Stepwise editing of a minibinder against a DUF6502 family protein

The target was a DUF6502 family protein from Idiomarina, possibly a single domain of it.

Target sequence: MDNAEAKSHSTLRDLHESLKVIVEQYLGEVAHDVLTDIIEYELVNVAHRRALQKDNRLKTQSHIGFVTGLSPERIRKVLNQSARDICNPVLSVEQRIIHTWCTHEDYVDESNGHPKKLLIAGPGQTFQGLINRIARGVTTKTVIQSFTQKSLISINQRYWVSLHVNNAVGLYDLPLSPPIIDRSS

Starting binder sequence: MSEKFRQFLALAEEIDEGGPNDPELWQELFRLKEEVRAELEDAGNEEDLEGFEELIRWIMEDYEEAIRRAQ

Co-folded model of the target and the binder:
């Protein structure tokens, strides 16, 4: 018996025990379809974040489909929804801007699935338009100053804004609580 | 992106690279600006028009500051 098969059985046992704890805690409080939606959400967003980190030419949505087994329609639905729609979590304005830039079809390059370079302002889908979609009370200059100070963006030729995806990955992570693990102390 | 808008951006980048001191390039930029504005007005998309006006403000603020420093 090889080590991969033994590790696979141990991994499944650990998963089963973790799920048992979760089910015991939330039975009667969370409907089955809500729990399933949370699982799909987490699968898609973790796979997407990892695909973005690979910096390759493969389309991220195809990669997500390969690793998750989910249909393209389900993947697009998850990528286009905000985290607050599933379990009402609170994301910062910065997290929502970056998440939308990486997931929404208006701001993602169709050829590779990565966030587009955006004009600061102008007709069409721009950085100002992205900010206004998320938070209409926040000025473009304020966001540019904050993101530049944090090395999250660069401005090319004074009018084009590019996302530094590797620097932004931590802000891409959504603030869903980790599974509660039984602690005997 | 329309061809006129693309031409406008290319000229703005050329002026930015070469400095703000060529009045013929500025005259052409203002001509392209009015052509792009007319195209957006004809399309009837108020958000696109407002966005273009904001881009113009970004461009003009930078050039006005550069001209003041050069004098």
């Amino acid at each position: 018996m090889d080590n991969a098969e033994a590790k696979s059985h141990s991994t499944l046992r650990d998963l089963h025990e973790s799920l048992k704890v979760i089910v015991e805690q939330y039975l009667g409080e969370v409907a089955h379809d809500v729990l399933t939606d949370i699982i799909e959400y987490e699968l898609v967003n973790v796979a997407h974040r990892r695909a973005l980190q690979k910096d390759n030419r493969l389309k991220t949505q195809s990669h997500i489909g390969f690793v998750t087994g989910l249909s393209p329609e389900r993947i697009r639905k998850v990528l286009n929804q905000s985290a607050r729609d599933i379990c009402n979590p609170v994301l910062s304005v910065e997290q929502r801007i970056i998440h939308t830039w990486c997931t929404h079809e208006d701001y993602v390059d169709e050829s590779n699935g990565h966030p587009k370079k955006l004009l600061i302002a102008g007709p069409g889908q721009t950085f100002q338009g992205l900010i206004n979609r998320i938070a209409r009370g926040v000025t473009t200059k304020t966001v540019i100053q904050s993101f530049t100070q944090k090395s999250l963006i660069s401005i090319n030729q004074r009018y084009w804004v590019s996302l530094h995806v590797n620097n932004a990955v931590g802000l891409y992570d959504l603030p869903l609580s980790p599974p509660i693990i039984d602690r005997s102390s | 992106m329309s061809e006129k808008f693309r031409q406008f951006l290319a000229l703005a980048e050329e002026i930015d690279e070469g400095g703000p001191n060529d009045p013929e390039l500025w005259q052409e930029l203002f001509r392209l600006k009015e052509e792009v504005r007319a195209e957006l007005e004809d399309a009837g998309n108020e958000e696109d028009l407002e966005g273009f006006e904001e881009l113009i403000r970004w461009i003009m603020e930078d050039y006005e500051e550069a001209i003041r420093r050069a004098q």

All structures and outcomes described here were predicted by a model, and none was measured experimentally.

The first step was p.Ile59Val, which, according to the prediction, bound the target better than the starting design. In the binder's third helix, both isoleucine and the smaller valine lay against target Tyr159, so the contacts did not explain the gain. The variant became the baseline, the best design so far.

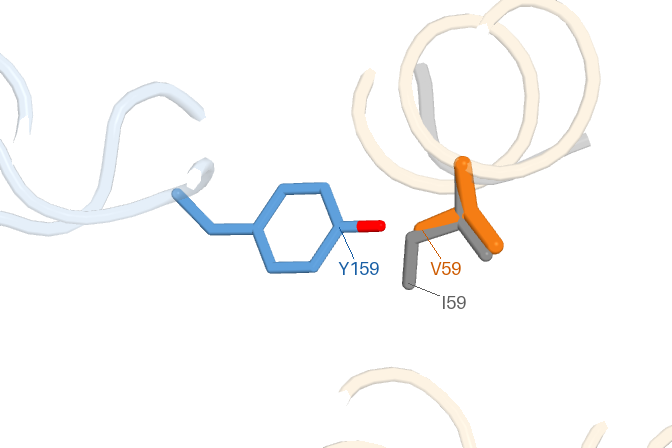
The p.Ile59Val edit beside target Tyr159, with the old side chain gray, the new one orange and target residues blue. These views use one predicted model apiece and draw its polar contacts as dashes; the text follows the consensus of the predictions, so the two can differ.

The p.Asp62Asn variant was predicted to keep about the same affinity. Both side chains rested against target Arg158, and binder Leu9 gained contact with target Tyr159 and Trp160. The aspartate formed no salt bridge in this baseline, which may be why its charge seemed dispensable. The baseline was unchanged.

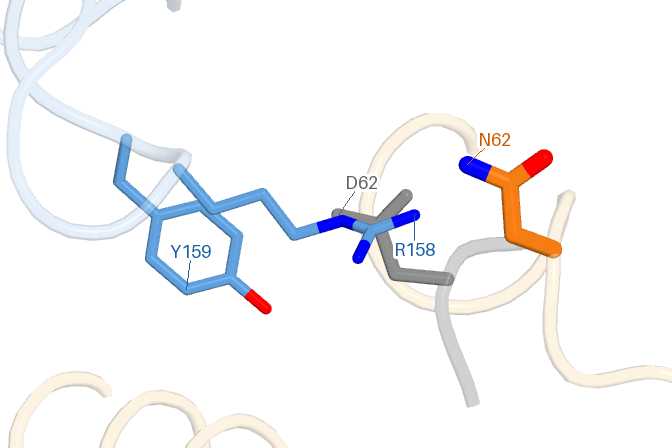
The p.Asp62Asn edit with target Arg158 and Tyr159.

Following p.Asp48Leu, the target was expected to be bound far worse than by the baseline. Binder Asp48, in the third helix, had touched target Pro123 and hydrogen-bonded to the backbone of Gly124. A leucine side chain cannot form that bond, and the variant could not be placed reliably on the target. It was discarded.

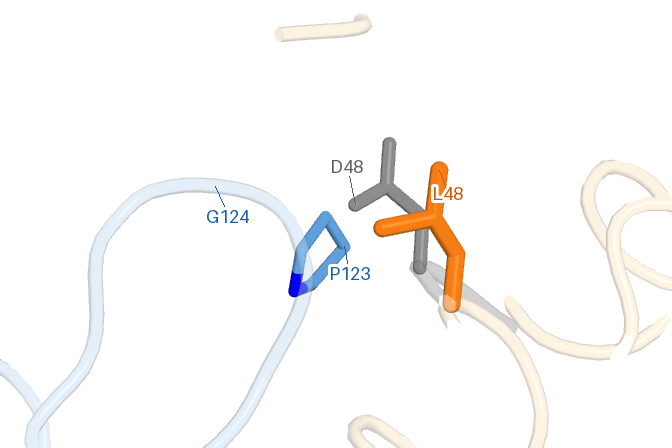
The p.Asp48Leu edit with target Pro123 and Gly124.

There was reason to expect that p.Gln7Arg + p.Asp16Gln + p.Leu55Phe made binding stronger. In the binder's first helix, position 7 had no stable target contact in either form, while Gln16 gave up a salt bridge to target Arg158 but lay against both that residue and Tyr159. In the third helix, Phe55 kept leucine's contacts with target Ala121 and Tyr159 and exchanged Gly122 for Leu119. Binder Leu9 also reached target Trp160. Fuller nonpolar packing may have helped, although no single edit could be credited. All three entered the baseline.

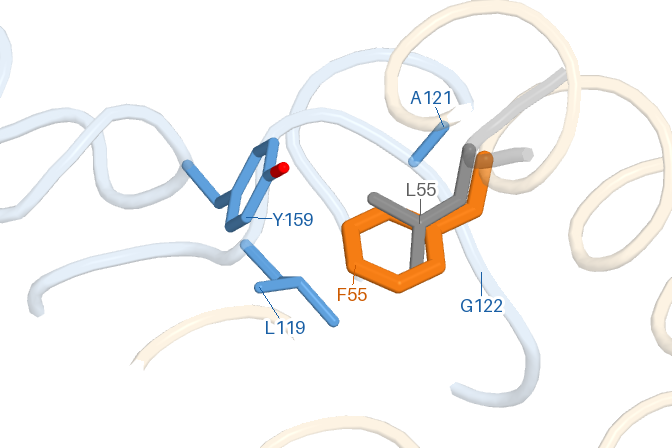
The p.Leu55Phe edit with target Leu119, Ala121, Gly122 and Tyr159.

According to the prediction, p.Asp48Arg bound far worse than the baseline. Arginine still touched target Pro123 but lost the bond to Gly124, suggesting that this loop needed a short hydrogen-bond acceptor. New contacts from binder Met1 and Trp58 to target Trp160 and Thr140, respectively, did not compensate, and Asp48 was retained.

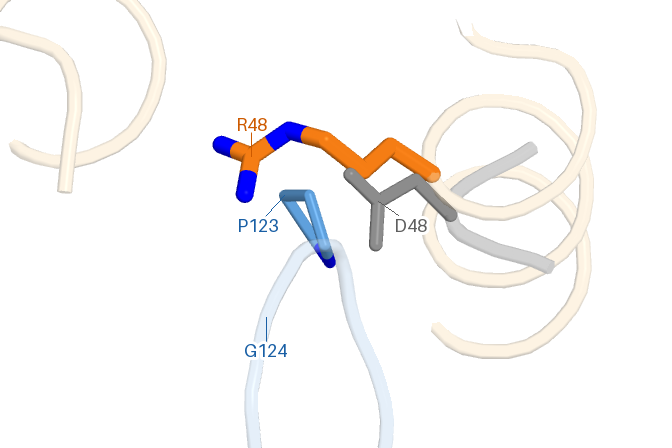
The p.Asp48Arg edit with target Pro123 and Gly124.

The p.Phe5Ile variant suffered a large loss of predicted affinity. From the binder's first helix, Phe5 had covered target Leu119 and Pro123; with isoleucine, the model found no dependable binding arrangement. The shorter, branched side chain probably could not span both residues, and the edit was dropped.

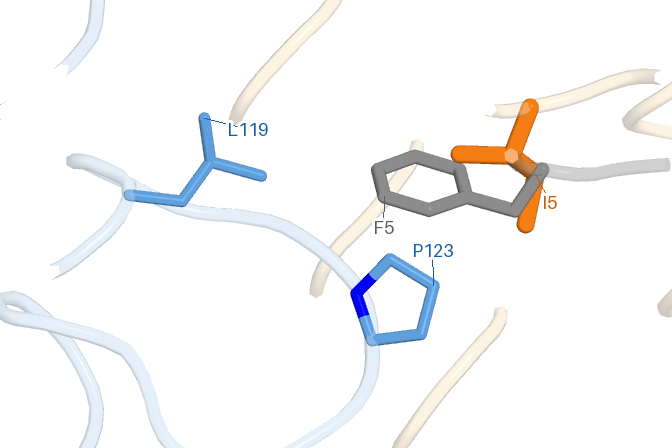
The p.Phe5Ile edit with target Leu119 and Pro123.

Following p.Asp48Asn + p.Phe55Leu + p.Val59Thr, modelled binding was far worse than for the baseline. Binder Asn48 preserved the aspartate's contacts, including the hydrogen bond. However, Leu55 retained only target Ala121, and the more polar Thr59 merely grazed target Tyr159. Binder Leu9 and Glu13 also lost hold of target Trp160, and binder Glu54 of target Gln128. Thinner nonpolar packing was a plausible cause, but the edits were not separated, and none was kept.

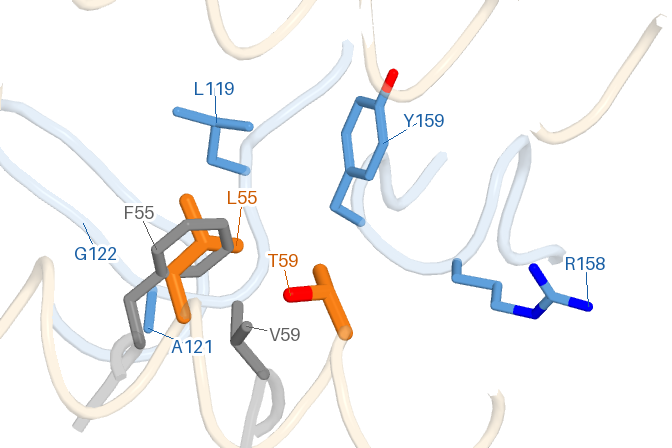
The p.Phe55Leu + p.Val59Thr edits with target Leu119, Ala121, Tyr159 and nearby residues.

There was reason to expect that p.Glu54Arg made binding much weaker. Glutamate had lain along target Ala121 and Gln128, whereas arginine only hydrogen-bonded to Gln128. Binder Glu13 also lost its bond to target Trp160, although new contacts appeared elsewhere. Lost packing or the reversed charge may have been responsible, and the baseline stood.

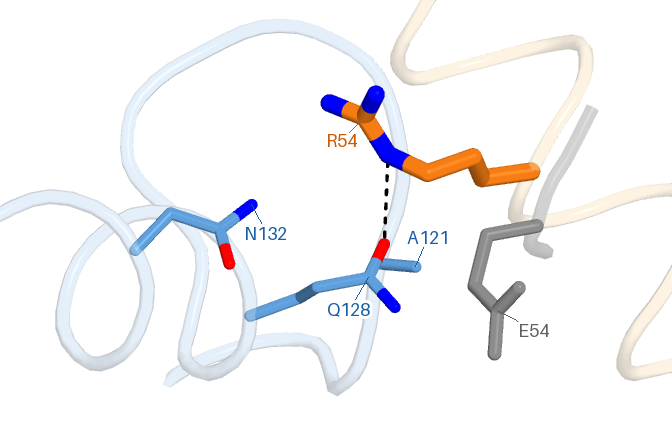
The p.Glu54Arg edit with target Ala121, Gln128 and Asn132.

According to the prediction, p.Glu50Asp bound about as well as the baseline. Neither acid made a lasting target contact from this position in the third helix, so shortening the side chain presumably mattered little. The edit was not adopted.

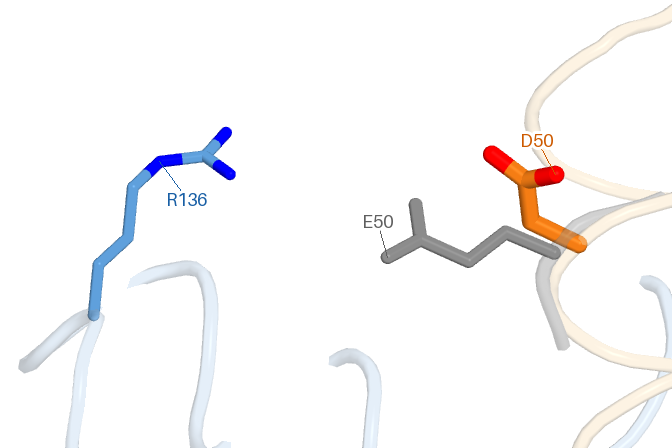
The p.Glu50Asp edit with target Arg136.

The p.Trp58Tyr variant gained predicted affinity. In the binder's third helix, tryptophan had contacted target Ile120 and Ile144; tyrosine kept Ile120 and met Lys141 in place of Ile144. A smaller ring with a polar tip may have better suited this boundary between nonpolar and charged residues. The variant became the baseline.

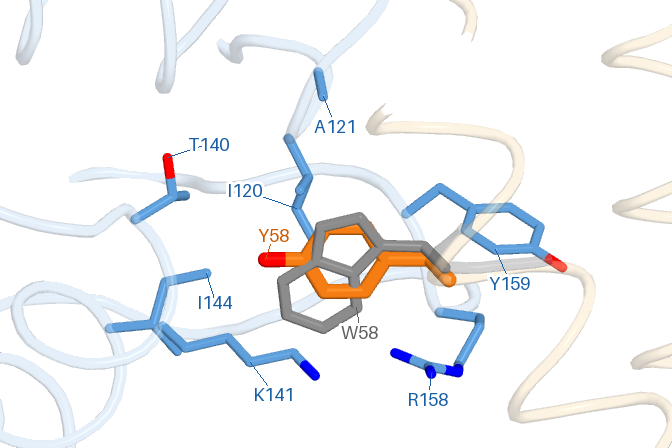
The p.Trp58Tyr edit with target Ile120, Lys141, Ile144 and surrounding residues.

Following p.Tyr58Asn, the target was expected to be bound far worse than by the baseline. Asparagine left target Ile120 and Lys141 and only brushed Arg158. Binder Glu61 lost its salt bridge to target Lys141, while binder Glu54 and Phe55 parted from target Gln128 and Leu119, respectively. The site thus seemed to need aromatic bulk, and Tyr58 stayed.

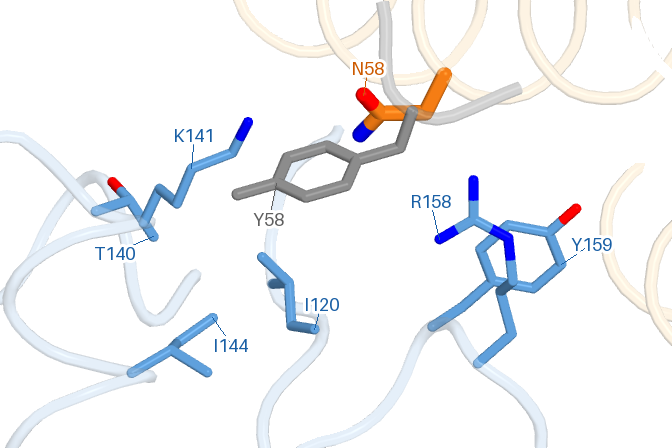
The p.Tyr58Asn edit with target Ile120, Lys141, Arg158 and surrounding residues.

There was reason to expect that p.Leu9Pro + p.Ala12Ser + p.Glu50Ser made binding much weaker. Binder Pro9 kept target Leu119 but lost Trp160, Ser12 added a hydrogen bond to alanine's contact with target Tyr159, and position 50 still made no steady contact. Also lost were the links from binder Glu13, Gln16 and Glu61 to target Trp160, Tyr159 and Arg158, respectively. Proline may have distorted the first helix, though its effect was not isolated. The edits were discarded.

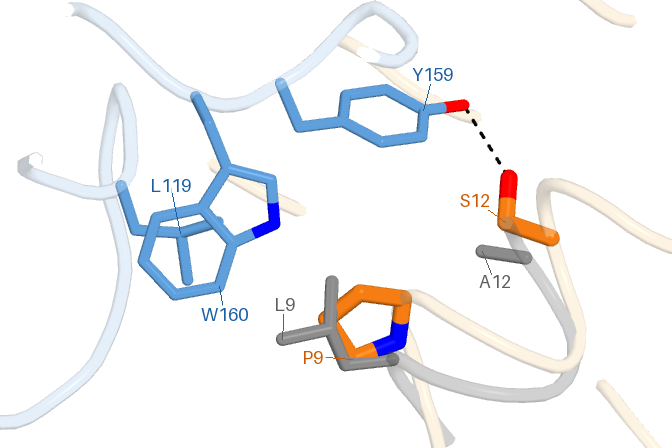
The p.Leu9Pro + p.Ala12Ser edits with target Leu119, Tyr159 and Trp160.

According to the prediction, p.Phe5Ile + p.Glu54Asn + p.Phe55Trp bound far worse than the baseline. The replaced residues had together covered target Leu119, Ala121, Pro123, Gln128 and Tyr159, and the variant's position on the target was uncertain. Because p.Phe5Ile alone had done the same, little could be inferred about the other two edits. None was kept.

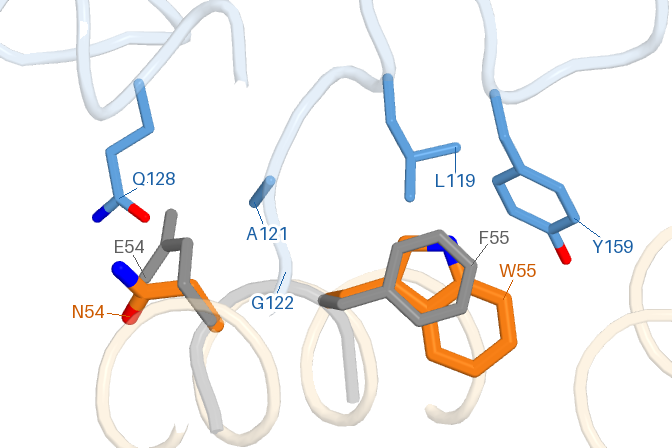
The p.Glu54Asn + p.Phe55Trp edits, overlaid on the baseline pose, with target Leu119, Ala121, Gly122, Gln128 and Tyr159.

The p.Phe55Tyr variant lost much of its predicted affinity. Like phenylalanine, tyrosine contacted target Leu119, Ala121 and Tyr159, but the binder's first helix changed partners. Its Leu9 and Glu13 released target Trp160, its Ala12 left target Tyr159, and its Glu13 and Glu17 formed salt bridges with target Arg158. The added hydroxyl was perhaps poorly accommodated in this nonpolar site, and Phe55 was retained.

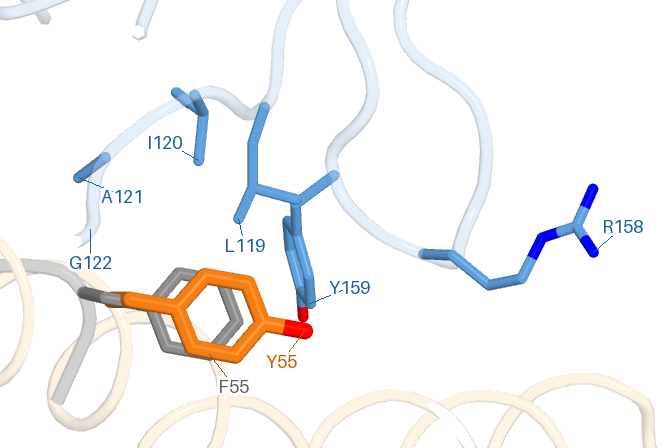
The p.Phe55Tyr edit with target Leu119, Ala121, Tyr159 and nearby residues.

Following p.Phe52Lys + p.Tyr58His + p.Val59Leu, computed binding was far worse than for the baseline, and no trustworthy complex emerged. Binder Phe52 had rested on target Pro123, Tyr58 on target Ile120 and Lys141, and Val59 on target Tyr159. Added charge, a smaller ring or altered branching could each have disturbed this packing. The baseline remained.

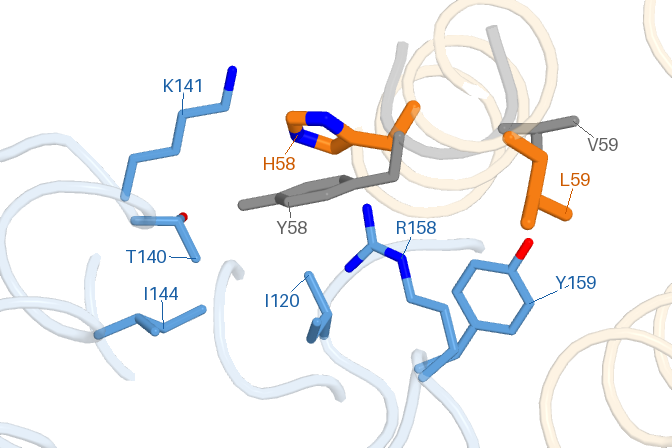
The p.Tyr58His + p.Val59Leu edits, overlaid on the baseline pose, with target Ile120, Lys141, Tyr159 and surrounding residues.

There was reason to expect that p.Asp48Tyr made binding much weaker. As with leucine, the model could not dock the variant with confidence. The bulky ring probably could not reproduce aspartate's close fit against target Pro123 and the Gly124 backbone, and it was rejected.

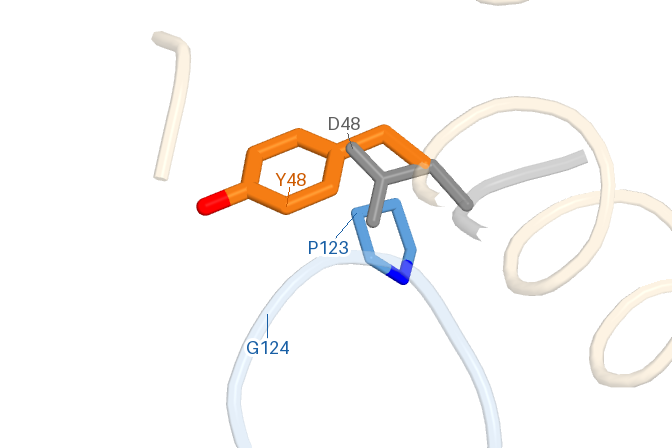
The p.Asp48Tyr edit with target Pro123 and Gly124.

The best design overall carried p.Gln7Arg + p.Asp16Gln + p.Leu55Phe + p.Trp58Tyr + p.Ile59Val. It had a confidently modelled interface and was predicted to bind far better than the starting design.

Final binder sequence: MSEKFRRFLALAEEIQEGGPNDPELWQELFRLKEEVRAELEDAGNEEDLEGFEEFIRYVMEDYEEAIRRAQ

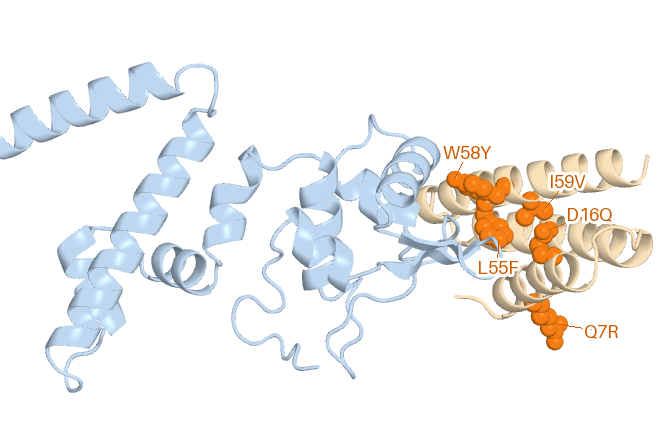
The final complex, with the target pale blue, the binder pale orange and side chains that differ from the start as orange spheres.

Overall, the predictions favored a binder whose first and third helices covered the target's loop from Leu119 to Gly124 and its segment from Arg158 to Trp160. On the binder, they favored phenylalanine at positions 5 and 55, tyrosine at 58 and valine at 59, with Leu9 and Phe52 completing the nonpolar face. Position 48 appeared to need a short acceptor for the target's Gly124 backbone, best supported for aspartate, while binder Gly51 bonded backbone to backbone with target Gly122. Around this core, binder Glu54 lay against target Ala121 and Gln128, binder Glu13 bonded to target Trp160, and binder Glu61 and Asp62 paired with the target's basic patch at Lys141 and Arg158. Binder positions 50 and 62 tolerated conservative edits. The predictions disfavored leucine, arginine or tyrosine at 48, isoleucine at 5, arginine at 54, a hydroxyl on the ring at 55, a small polar residue at 58 and, less certainly, proline within the first helix.